Interviewer: What surface of the target does this binder cover?

Designer: A mostly helical face of riboflavin kinase from Hyphomicrobium, along with a short stretch of strand. The minibinder lies against it with three helices. All the structures and binding outcomes we discuss are computed, not measured.

Interviewer: The target sequence is: MSMSNRCHSRQDGAAGDANPAASTIILDRLKRGDVSGAAVLLGQPWRITATVVHGDKRGRALGFATANLLLSPDTPLAHGVYAIRATLGETSHAGVACFGTRPQFDDGAPRLEVHLFDFDRDIYGAAMDVAFIAFQRAEMKFASVDALKAQMAQDCSMARELLREDRRAVF

The starting binder is: ERRRRLARRAARIRRLYRRVILLYRYVQSERVQRRFARRARNDEEVERAIAILQRILQELSRILSFIQRALKRLRAEIRRQRQ

Computed backbone of the complex, before any changes:
Amino acid sequence: MSMSNRCHSRQDGAAGDANPAASTIILDRLKRGDVSGAAVLLGQPWRITATVVHGDKRGRALGFATANLLLSPDTPLAHGVYAIRATLGETSHAGVACFGTRPQFDDGAPRLEVHLFDFDRDIYGAAMDVAFIAFQRAEMKFASVDALKAQMAQDCSMARELLREDRRAVF
Amino acid sequence: ERRRRLARRAARIRRLYRRVILLYRYVQSERVQRRFARRARNDEEVERAIAILQRILQELSRILSFIQRALKRLRAEIRRQRQ
């Protein structure tokens, strides 16, 4: 049971959401991982707010400190890796988030693991607003720690490019 | 020499990566997404239009991942030639 997911969804569309069919389409976009399409329909990025729980000590050992956010089992987002912007208080930080279930110790609750770029503060217990900007890839299984680390570095490199604010990007 | 040739290849591949990033951001842009959605006559056509753009973005993401892996392999080869 999740009050956070229902609140987040309504908060994202509450003021302007007068069309139930549009809400159904938005949820379908999220279930397919299409955060770009959802953002167009919402008029803003789809976002969640949750409290940071214990970080992934495994990620820190790999050189990637992560914040864990527990989300509702009813969260309509497809599993995968996303480029995101997180807000902590009044500051915004670019990052990468992986949404899904852990191979071990998962009790069925989905988790969002967030890594913020150029960020090294302990934020356990802080409220974090996560805006989903772009879908990067589906979940992957890794044969080794080295493969996982290499993929995480690639995810971060791609996210930095996708999240770059460039007002002069003309084709 | 082999090292210089590999470096030129890596530079070409890096430029391709940047172009694909720019294309991804173009297709993802609010302007392009809204232009596609605006042509729709009903909610079903809106969903189809956005779904087409999402499939394109998914393919571009796969291409970006492929290019990153190719660059990693090429950089490793260049490092070996420096020995």

In the first round, does V46->L raise, lower or preserve predicted binding?

Designer: It preserves it. Valine on the binder's third helix only grazes target L41. Leucine also reaches target I25, but both contacts are marginal. The starting design remains the template, meaning the best design so far, on which each mutation is made.

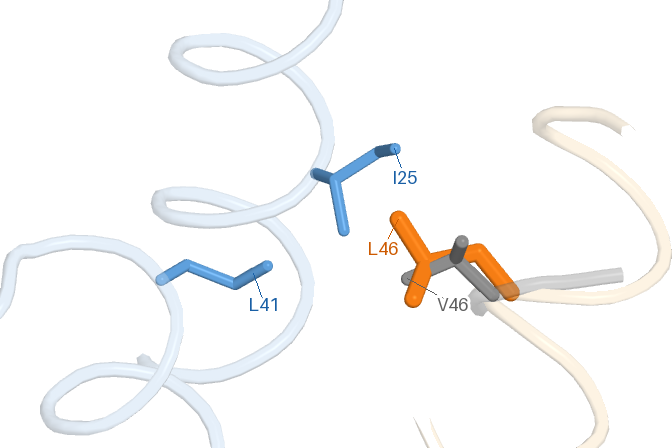
V46->L beside target I25 and L41, with the old side chain gray, the new one orange and target residues blue. Each close-up shows one of several predicted models, with close polar atoms joined by dashes; the discussion ignores those that don't recur across predictions.

Interviewer: True or false: L22->E/L23->F/E47->L changes binding very little.

Designer: False; predicted binding deteriorates, and the template stays. Binder L22 and L23, on the first helix, have no steady target contact, while E47 on the third rests against target I25 and forms a salt bridge with target R29. The variant has no reliable pose, and no single mutation can be blamed.

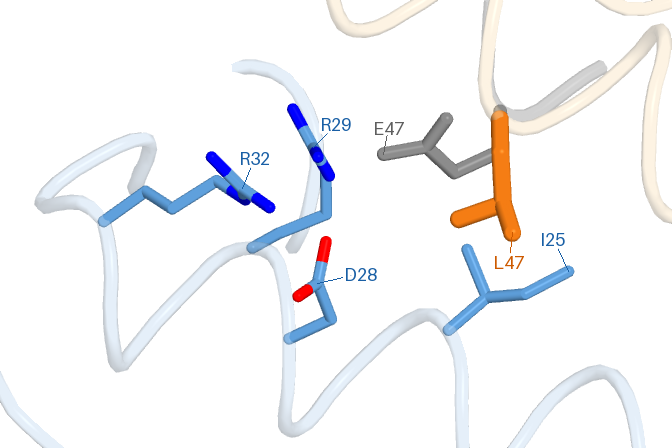
E47->L with target I25, D28, R29 and R32.

Interviewer: What does R25->K do to the strength of the complex?

Designer: It strengthens it in the prediction, giving a new template. The first-helix arginine hydrogen-bonds to the backbone of target R164 but sits close to that residue's positive charge. Lysine keeps the bond and the packing against target L162, and adds a bond to the backbone of target E161. That bond and less repulsion may explain the gain.

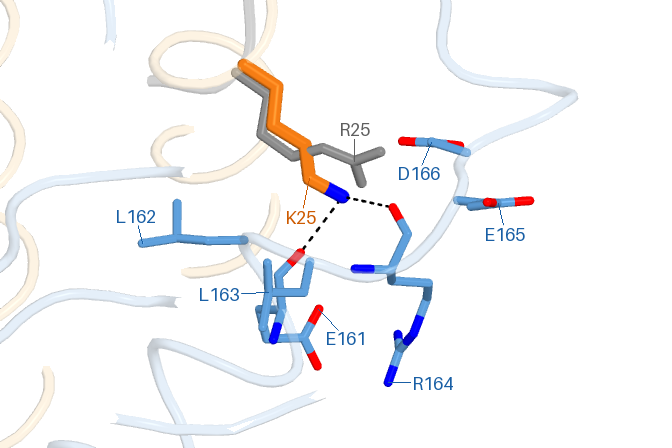
R25->K with target E161 through D166.

Interviewer: Does Q28->H raise, lower or preserve binding?

Designer: It lowers predicted binding sharply. This first-helix glutamine hydrogen-bonds to target S36 and the backbone of target I133. With histidine, no convincing pose emerges; its ring probably cannot reproduce those bonds. Glutamine stays.

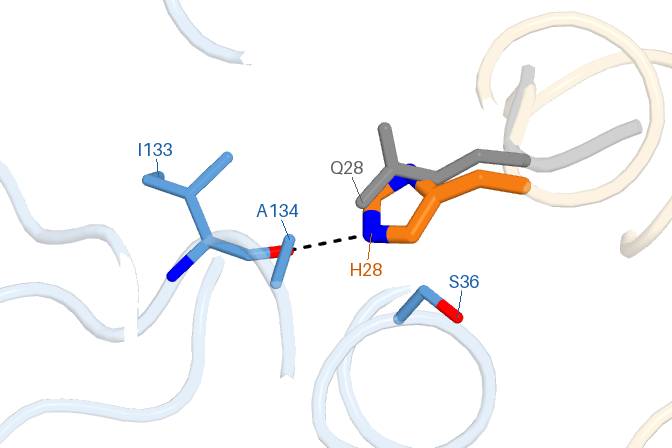
Q28->H with target S36, I133 and A134.

Interviewer: True or false: A51->V makes little difference.

Designer: False; computed binding deteriorates greatly, so alanine stays. Either residue at this third-helix position only brushes target R29, but with valine, binder E47 loses its salt bridge to that arginine. Extra bulk may disturb the neighborhood, though the contacts don't explain so large a drop.

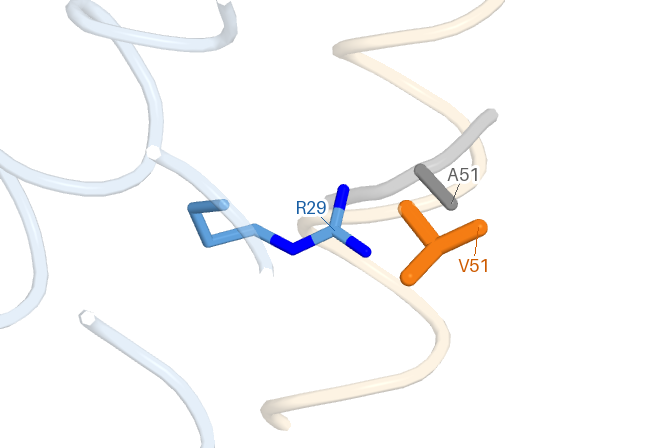
A51->V with target R29.

Interviewer: What does Q28->F do to the complex?

Designer: It weakens the modelled complex severely and is dropped. Phenylalanine lies against target S36 but makes neither of glutamine's hydrogen bonds. Binder E47 and Q54 also lose their polar links to target R29. Together with histidine, this suggests that a ring is a poor substitute for the amide here.

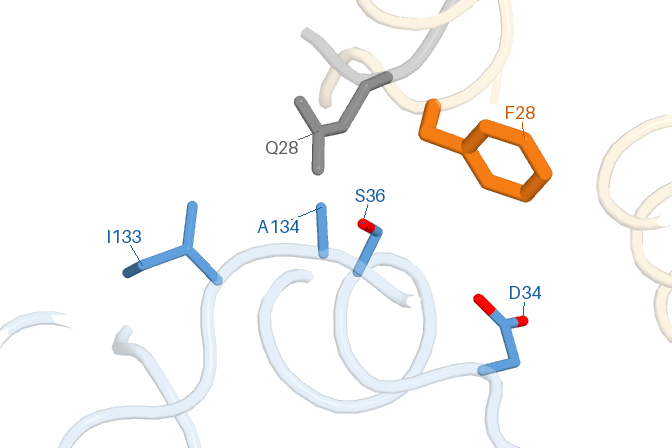
Q28->F with target D34, S36, I133 and A134.

Interviewer: Does binding rise, fall or hold with Q68->V?

Designer: It is predicted to fall steeply, so the template is unchanged. The third-helix glutamine hydrogen-bonds to the backbone of target Q154 and nestles against target Q154 and M158. Valine yields no dependable pose, plausibly because it is shorter and its side chain cannot hydrogen-bond.

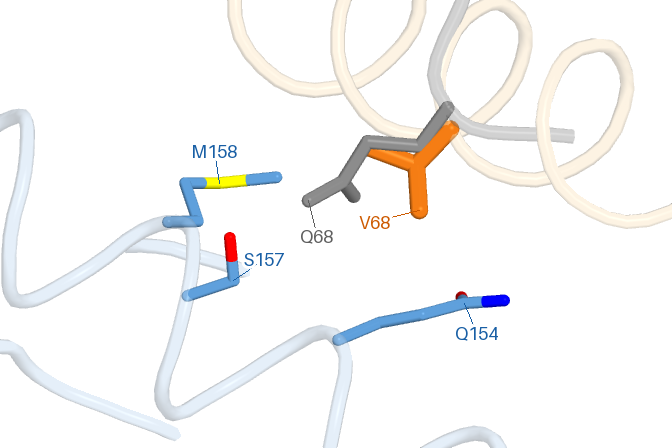
Q68->V with target Q154, S157 and M158.

Interviewer: True or false: F36->V/A37->R/S65->R leaves binding much as it is.

Designer: False; predicted binding improves greatly, and all three enter the template. On the binder's second helix, position 36 has no steady contact before or after, while R37 gains a hydrogen bond to the backbone of target V40. On the third, serine only skims target M158, whereas R65 lies against target R137 and M158 and bonds to the backbone of target Q136.

The arginines' reach probably helps, but no mutation is isolated. Binder E47 loses its salt bridge here too, so that link appears dispensable.

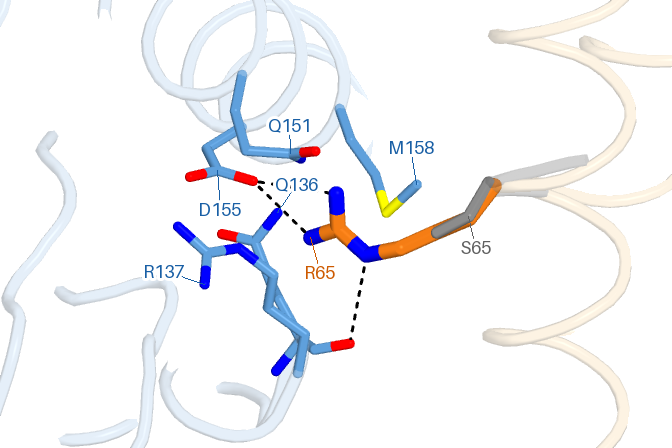
S65->R with target Q136, R137, Q151, D155 and M158.

Interviewer: How does Q33->M affect the strength of the complex?

Designer: It weakens it greatly in the prediction and is discarded. The second-helix glutamine rests on target V40. Methionine might seem suited to that hydrophobic neighbor, but it gives no trustworthy pose, and the contacts don't say why.

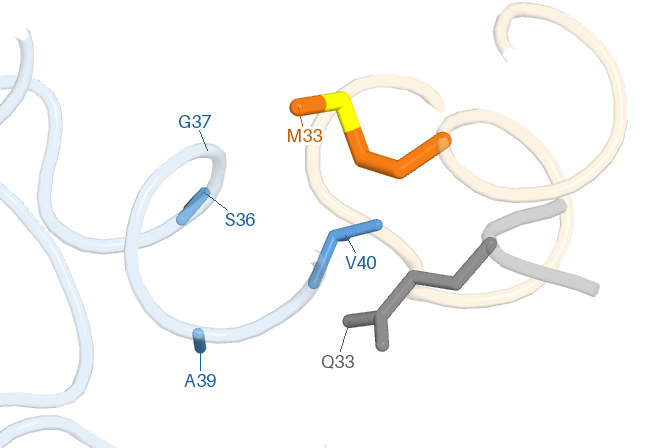
Q33->M with target S36, G37, A39 and V40.

Interviewer: Does K72->Y raise, lower or preserve binding?

Designer: It preserves expected binding, and the template stands. Lysine on the third helix grazes target A150 and Q154; tyrosine grazes only the latter. Binder L22 gains packing against target F171, with no evident benefit.

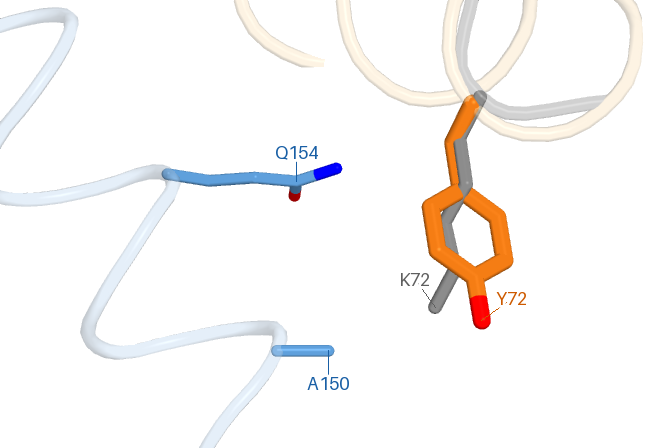
K72->Y with target A150 and Q154.

Interviewer: True or false: L22->D changes binding very little.

Designer: True, as modelled, so leucine stays. It lightly touches target A169 and F171, while aspartate lightly touches target R164. Those opposite charges could attract, but no salt bridge appears.

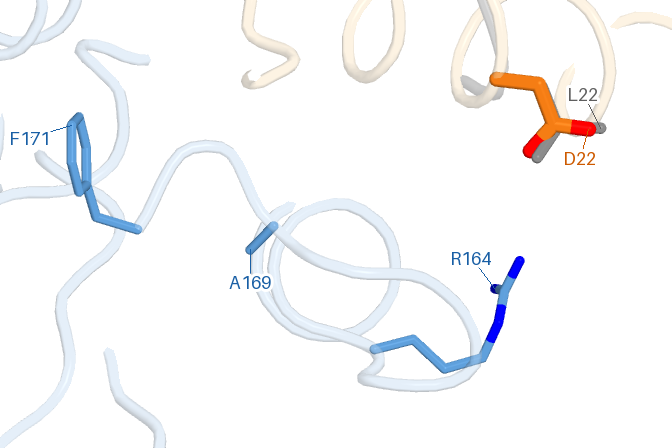
L22->D with target R164, A169 and F171.

Interviewer: What does S61->M do to the complex?

Designer: It strengthens the predicted complex and joins the template. The third-helix serine hydrogen-bonds to the backbone of target Q136. Methionine trades that bond for packing against target Q136 and M158. A flexible nonpolar chain probably fills this space better.

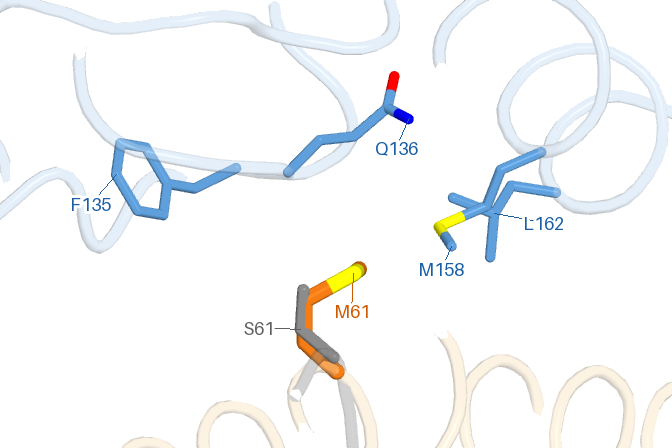
S61->M with target F135, Q136, M158 and L162.

Interviewer: Does Q33->I/Q54->S/R75->M raise, lower or preserve binding?

Designer: It preserves computed binding and isn't carried forward. Isoleucine keeps the contact with target V40. On the third helix, Q54 hydrogen-bonds to target R29 and leans on target D34, while serine bonds to D34 instead, perhaps an even trade. Binder position 75 has no steady contact either way.

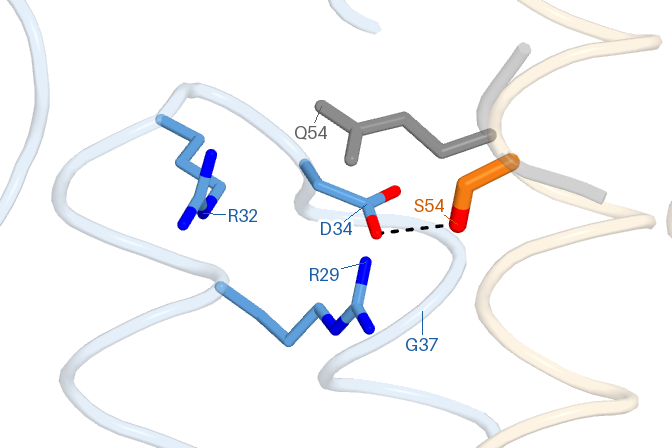
Q54->S with target R29, R32, D34 and G37.

Interviewer: True or false: M61->H has little effect.

Designer: False; predicted binding deteriorates, so methionine stays. Histidine still meets target Q136 and M158 and restores the bond to the Q136 backbone, though binder Q68 loses a backbone hydrogen bond to target Q154. Serine and histidine both bond here and both trail methionine, suggesting that nonpolar packing matters more.

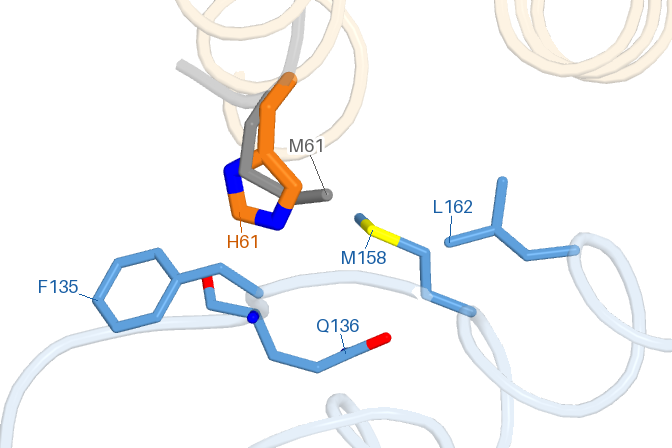
M61->H with target F135, Q136, M158 and L162.

Interviewer: What does Q33->I alone do to the complex?

Designer: Nothing notable in the prediction, and glutamine stays. Both residues sit against target V40. Since isoleucine is tolerated, lost polarity alone cannot explain methionine's result at this position.

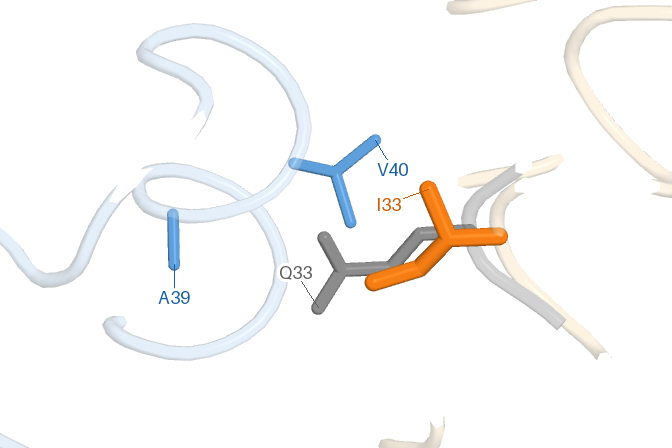
Q33->I with target A39 and V40.

Interviewer: Does binding rise, fall or hold with R69->A?

Designer: It is predicted to hold, leaving the template unchanged. Both residues only skim target Q154 from the third helix, so the long side chain seems to contribute little.

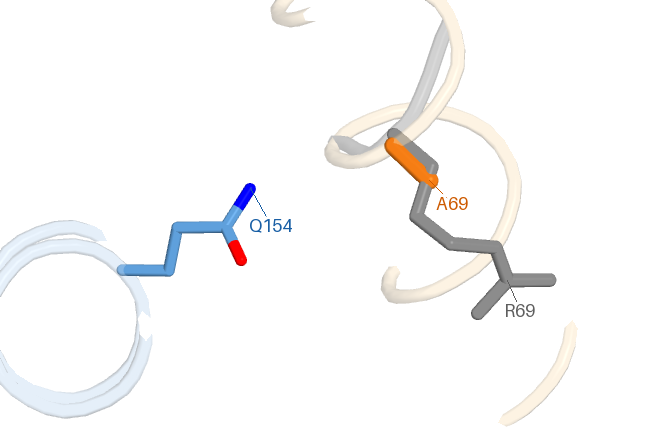
R69->A with target Q154.

Interviewer: Which design comes out best overall?

Designer: The one carrying R25->K/F36->V/A37->R/S61->M/S65->R. Its predicted binding is far better than the start's, and its interface is modelled with confidence. Its sequence is: ERRRRLARRAARIRRLYRRVILLYKYVQSERVQRRVRRRARNDEEVERAIAILQRILQELMRILRFIQRALKRLRAEIRRQRQ

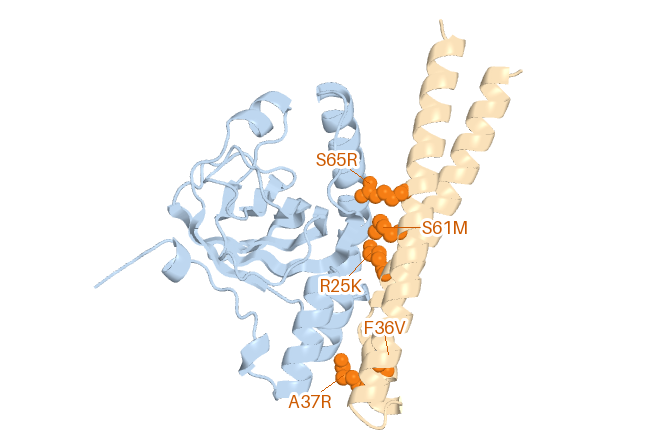
The whole final complex, with the target pale blue, the binder pale orange and side chains that differ from the start as orange spheres.

Interviewer: So what does this target want from a binder?

Designer: The predictions favor hydrogen bonds to its backbone alongside nonpolar packing. They favor glutamine at binder position 28, facing target S36 and I133, and at 68, facing target Q154. They prefer lysine to arginine at binder 25, near target R164, and methionine at binder 61, against target M158. Arginines at binder 37 and 65 reach the target backbone, though they are supported only as a set with V36.

Binder I21 and Y24 cover target L162, binder I50 meets target V40 and L41, and binder L64 meets target M158, but no round varies these four.

On the binder, the predictions disfavor histidine or phenylalanine at 28, valine at 51 or 68, methionine at 33, serine or histidine at 61, and the combination L22->E/L23->F/E47->L. The single mutations at the lightly touching positions 22, 46, 69 and 72 make little predicted difference.